# Side-chain swaps in a minibinder against a Paramecium glutaredoxin domain

A proline between the two cysteines of a CPYC motif marks the site studied here, on a glutaredoxin domain-containing protein from Paramecium. The binder is a helical minibinder of 78 residues. All structures and effects on binding reported below come from computation, not from experiment.

Target sequence: MGGNSSNIMKPEEIKSEKTVVVYGSDNCPYCFKVKKIFEELNVQIDYRNVDENKNYDEEKQKLMTFLKYDTIPLVFIKNQFIGGCSNVKELEAKGELLNKVQ

Starting binder sequence: NSLSPENQRLFEKIMRMVEKEMHHGLNEAEFRELLRLLKEMIARKGIPEKIRETLEDIYPFVEWKFAKQLREQAAAAQ

Predicted complex (target, then binder):
């Protein structure tokens, strides 16, 4: 286990006590929107603020590399990558977001 | 479809102010102006629905940021 760090992270490697994990920023309107969507559904999330935590920023970068996805938020439900704000909004509009969380 | 020249200029001004908040912050007058411009553009007829939705998502974010700044300024004045 030398000092070599991987430049990727797979969604399966995310460790959280919460079903929903979001990598985002408090300077990002779309990240704010995702938080509000889950809040309105009374779903608690593990919000990983990349502005305030270097480890979360590094995890975000590694996840982005693996996913080939380059915007925030990154939203994961049960370790499955859901996408960003537009993907969450689509699921909410279909009434399917709570089903994915449960 | 595309915005009219007037609506394009307004949208660009709004987005420049949002970007300034993200990187540098806004003073109270600038926050009040940004919220006013957002409300104005959201109410305009004939703007593409995707643009309206974007602005409607941005508006409560800007409200939250402004409220947070006012609370922080009030706490610092204690």

On the target, this proline, P29, lies in a helix with Y30, F32 and K33. The preceding loop holds D26, N27 and C28, and K89 belongs to another helix. The starting binder meets this surface with M22 from its first helix and D57, I58, F61, W64 and K65 from its third. All swaps are in the binder, and the starting design is the initial running best.

(1) D57->Q replaces an aspartate that forms salt bridges with target K33 and K89. The modelled interaction gets much weaker. Q57 only grazes K89, and binder I58 loses its contact with target P29. The likely cause is that a neutral amide cannot supply the charge that pairs with the lysines.

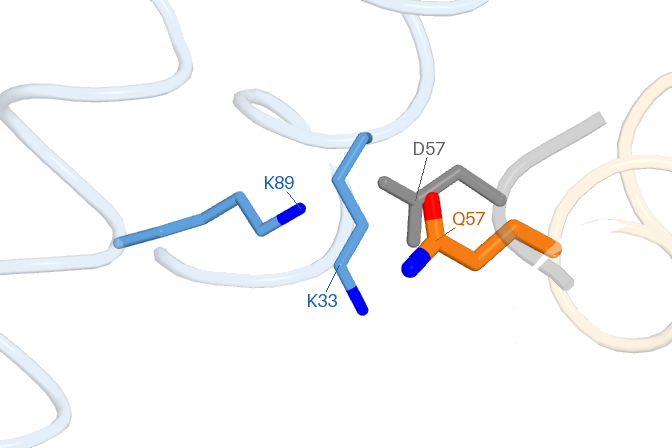
D57->Q is shown near target K33 and K89, with the old side chain in gray, the new one in orange and target residues in blue. Only one of the repeated predictions is pictured each time, with dashes for its possible hydrogen bonds; the discussion ignores those that don't recur across predictions.

(2) K65->L exchanges a lysine that hydrogen-bonds to target N27. This design underperforms in silico. L65 makes only marginal contact with target D26 and N27, and binder I58 again leaves P29. A leucine side chain cannot donate a hydrogen bond, which probably makes it a poor match for this polar loop.

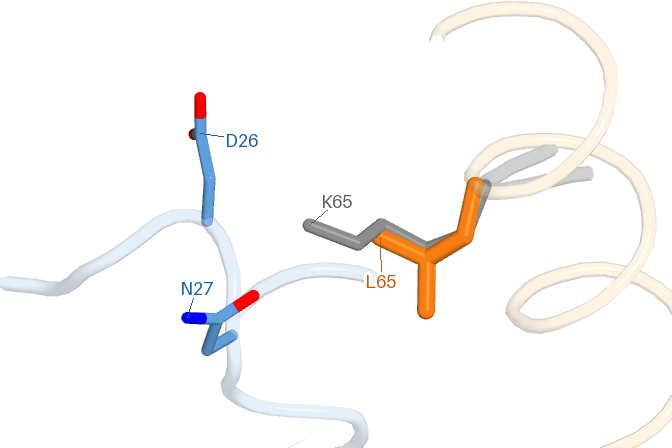
K65->L is shown beside target D26 and N27.

(3) D57->W/K65->L changes both the partner of the target lysines and the hydrogen-bond donor to target N27. The pair is predicted to destabilize the complex greatly. W57 lies against target P29, Y30 and K33, while L65 hardly reaches the loop and binder I58 loses P29. The added aromatic contact apparently fails to make up for the missing polar interactions.

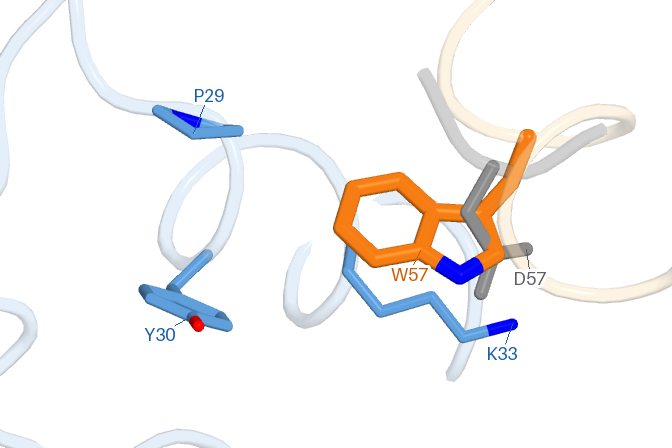
D57->W is shown with target P29, Y30 and K33, the old binder laid onto the new pose.

(4) D57->Y/F61->I alters the same aspartate along with a phenylalanine that rests on target N27, C28, P29 and F32. The design is predicted to bind far worse. It has no reliable placement on the target, so its contacts cannot be read. Losing either the charge or the central ring could contribute.

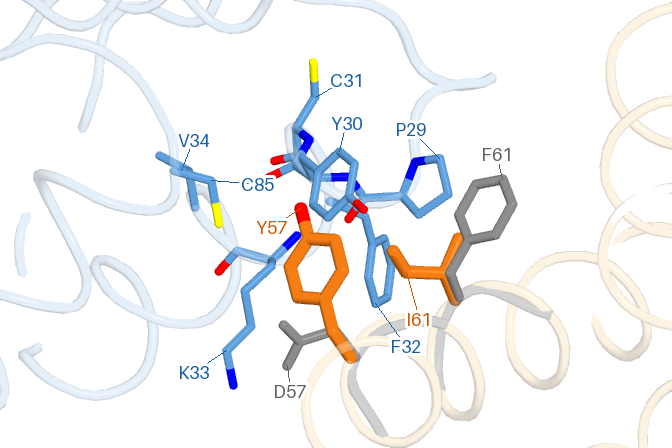
D57->Y/F61->I is overlaid on the earlier pose, near target residues including P29, Y30, F32 and K33.

(5) I58->F puts an aromatic ring in place of an isoleucine that touches target P29. The modelled interaction gets stronger, and this design becomes the running best. F58 contacts both P29 and Y30, and binder M22 now meets P29 too. The larger, flat side chain plausibly covers the adjacent proline and tyrosine rings more fully.

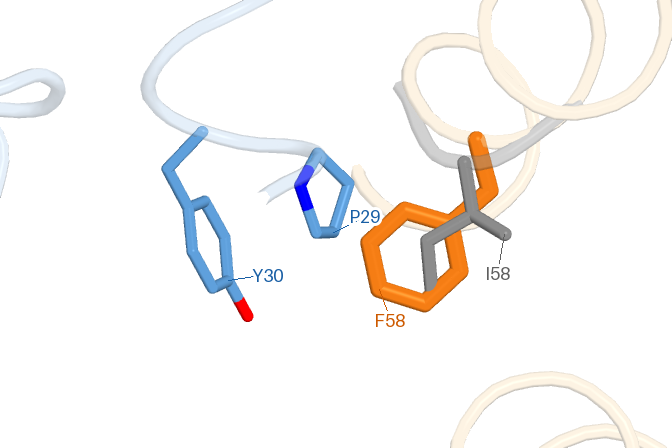
I58->F is shown with target P29 and Y30.

(6) M22->N replaces the methionine that now sits against target P29. The swap is predicted to destabilize the complex. N22 holds no consistent target contact, and binder F58 loses target Y30. Asparagine is probably too short and polar to complete this nonpolar cluster.

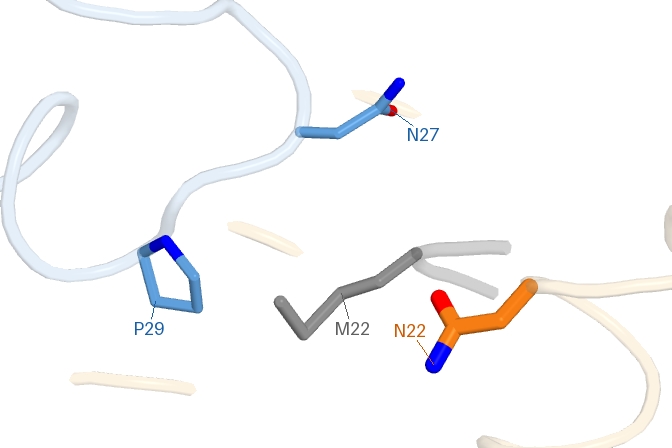
M22->N is shown near target N27 and P29.

(7) E49->P/Q69->F changes two residues of the third helix, neither in steady contact with the target. The design outperforms the running best in silico, and both swaps are carried forward. The new residues also lack steady target contacts, although binder K65 gains a hydrogen bond to the backbone of target D26. An indirect effect, such as proline stiffening the start of the helix, is possible, but neither swap can be credited alone.

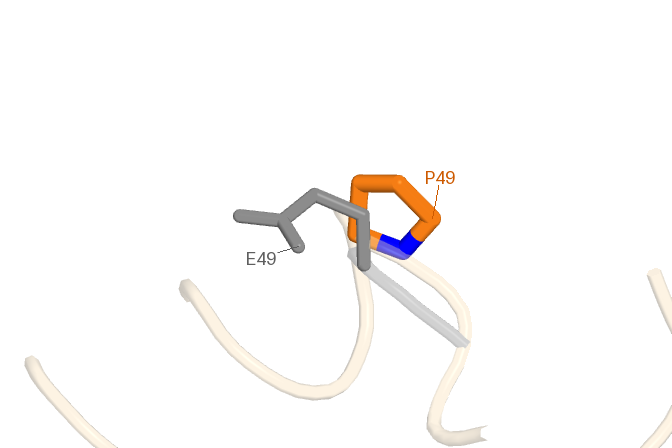
E49->P is shown, with no target residue close enough to be drawn.

(8) P60->I swaps a proline within the third helix that only brushes target F32. Predicted binding is much worse. I60 contacts target P29, Y30 and K33, but the binder adopts a different pose. The proline may help shape the helix for the earlier arrangement, or isoleucine may not fit into it.

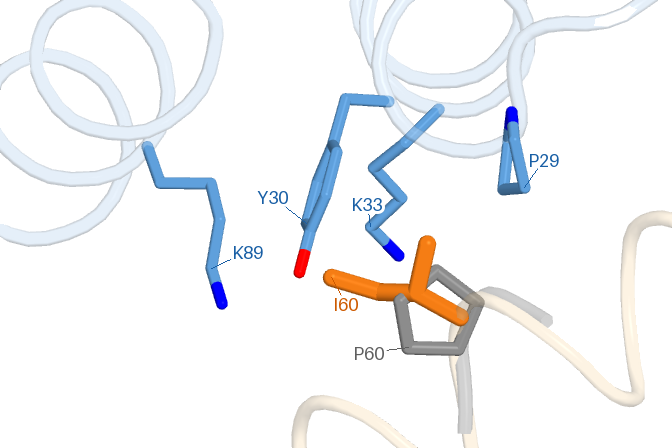
P60->I is shown with target P29, Y30, K33 and K89, the old binder laid onto the new pose.

(9) E53->R/F58->E replaces a third-helix glutamate salt-bridged to target K89 and the ring covering target P29 and Y30. This design underperforms by a wide margin in silico. Its position on the target is uncertain. Arginine facing a lysine and a carboxylate facing nonpolar rings are both plausible liabilities.

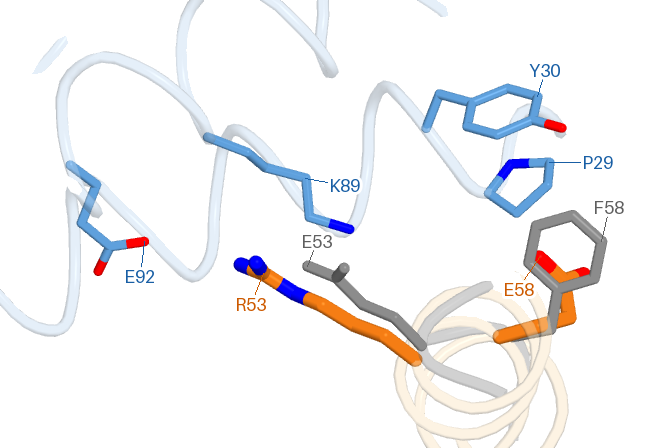
E53->R/F58->E is overlaid on the earlier pose, with target P29, Y30, K89 and E92.

(10) M22->E/F58->L changes two residues that contact target P29, the second also reaching Y30. The modelled interaction weakens sharply. E22 lies against target N27 instead, and L58 keeps P29 but not Y30. Reduced nonpolar coverage would fit designs 5 and 6, though each swap's share is unknown.

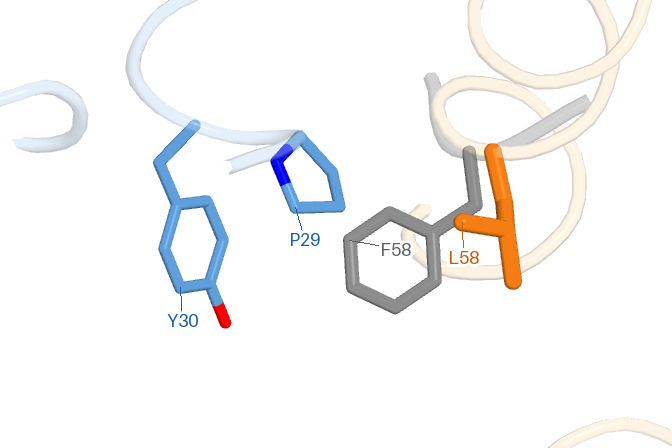
F58->L is shown with target P29 and Y30.

(11) E53->K reverses the charge of the glutamate paired with target K89, with no accompanying swap. It is predicted to destabilize the complex severely. No dependable pose emerges. A lost salt bridge and repulsion from K89 are the likely reasons, consistent with the arginine in design 9.

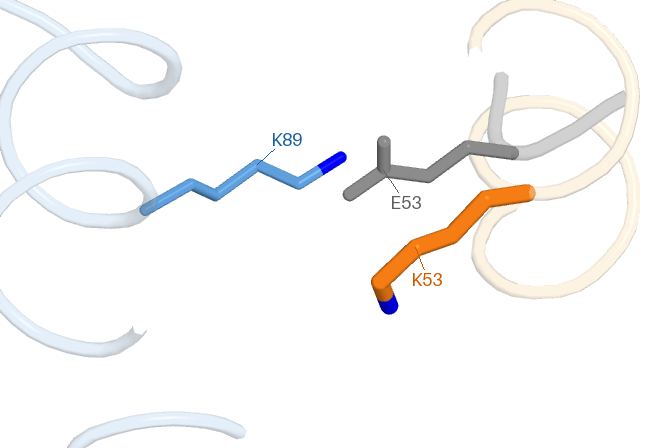
E53->K is overlaid on the earlier pose beside target K89.

(12) F61->M substitutes a flexible chain for the ring seated on target N27, C28, P29 and F32. The design is predicted to bind much worse. As with the isoleucine variant in design 4, the binder cannot be placed with confidence. This suggests that the position needs a broad aromatic face as well as hydrophobicity.

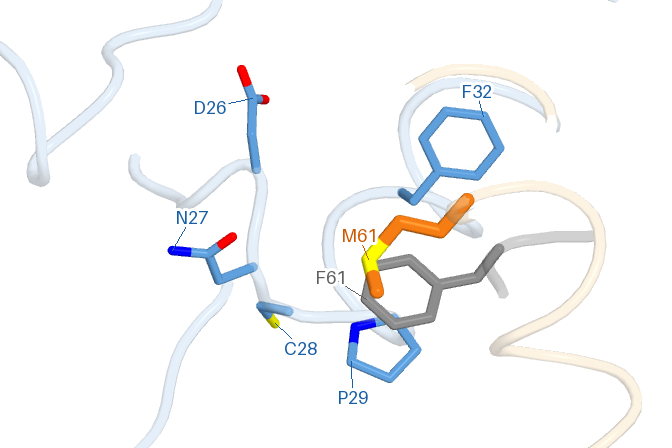
F61->M is shown with target D26, N27, C28, P29 and F32.

(13) F61->W places a larger ring system at the same position, where phenylalanine contacts target N27, C28, P29 and F32. The swap is predicted to stabilize the complex and joins the running best. W61 keeps these contacts and adds a hydrogen bond to the backbone of target D26, while binder K65 loses its own bond there. The indole seems to suit this boundary between loop and helix by combining an aromatic face with an NH donor.

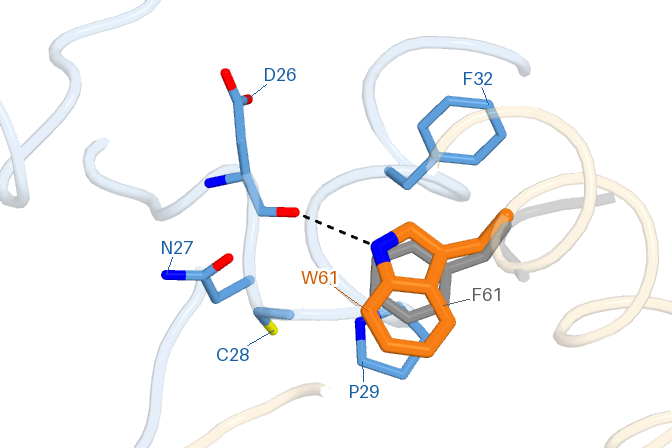
F61->W is shown with target D26, N27, C28, P29 and F32.

(14) W64->Y exchanges a tryptophan that leans on target D26 and F32. The modelled interaction is essentially unchanged, and the running best keeps W64. Y64 retains the F32 contact and hydrogen-bonds to D26. The new bond may offset the smaller ring surface.

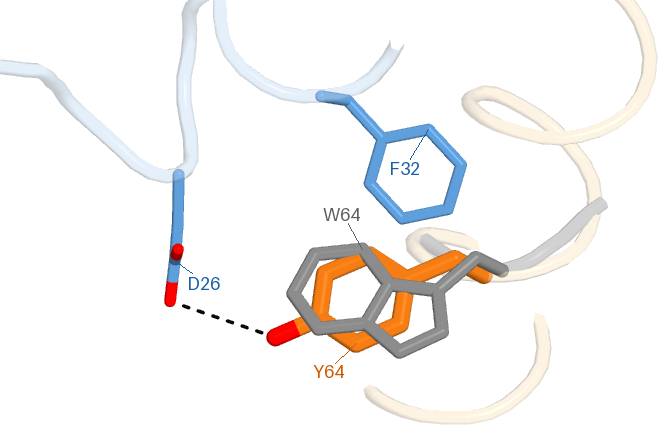
W64->Y is shown beside target D26 and F32.

(15) K65->E puts an acid in place of the lysine bonded to target N27. The design underperforms heavily in silico. E65 scarcely meets target D26 or N27, binder W61 loses its D26 hydrogen bond and C28 contact, and binder W64 loses D26. Repulsion from D26 could explain why the loss is larger than with neutral leucine in design 2.

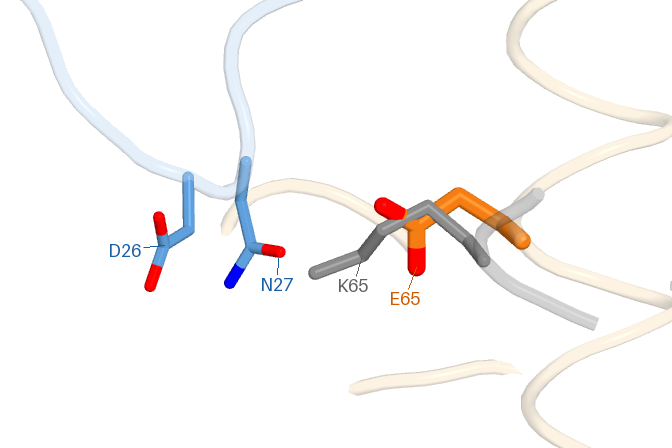
K65->E is shown beside target D26 and N27.

(16) V18->M lengthens a first-helix side chain that only just reaches target P29. Predicted binding stays about the same, so V18 is retained. M18 does settle against P29, and the contacts do not explain why this brings no gain.

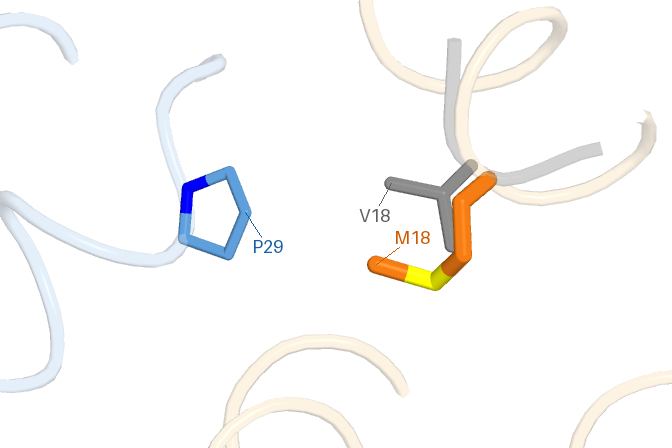
V18->M is shown next to target P29.

The best design overall is design 13, which carries E49->P/I58->F/F61->W/Q69->F. It is predicted to bind far better than the start, and its interface is modelled with confidence.

Final binder sequence: NSLSPENQRLFEKIMRMVEKEMHHGLNEAEFRELLRLLKEMIARKGIPPKIRETLEDFYPWVEWKFAKFLREQAAAAQ

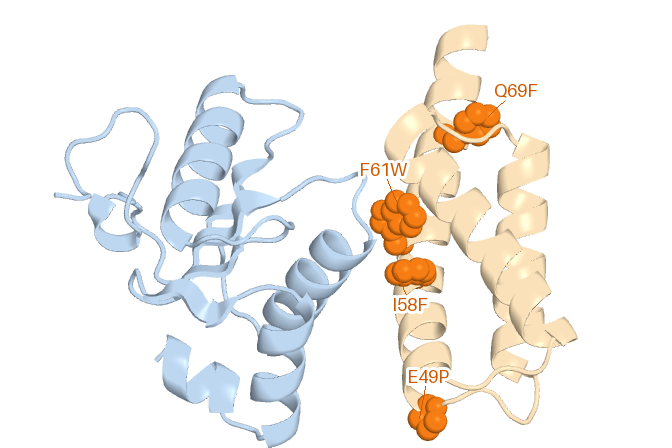
The final complex is shown with the target in pale blue, the binder in pale orange and the side chains that differ from the start as orange spheres.

The predictions favor an aromatic center flanked by complementary charges. At the center, binder F58 covers target P29 and Y30, with the long, nonpolar M22 also resting on P29. Binder W61 spans target N27, C28, P29 and F32 and bonds to the D26 backbone, while position 64 accepts tryptophan or tyrosine against D26 and F32. On one flank, binder E53 pairs with target K89, and binder D57 with both K33 and K89. On the other, binder K65 donates a hydrogen bond to target N27. Binder P49 and F69 are favored as a pair, without a direct role in the interface.

The predictions argue against removing the acids at binder positions 53 and 57, placing leucine or glutamate at 65, using non-aromatic residues at 58 or 61, making 22 polar, and replacing P60 with isoleucine.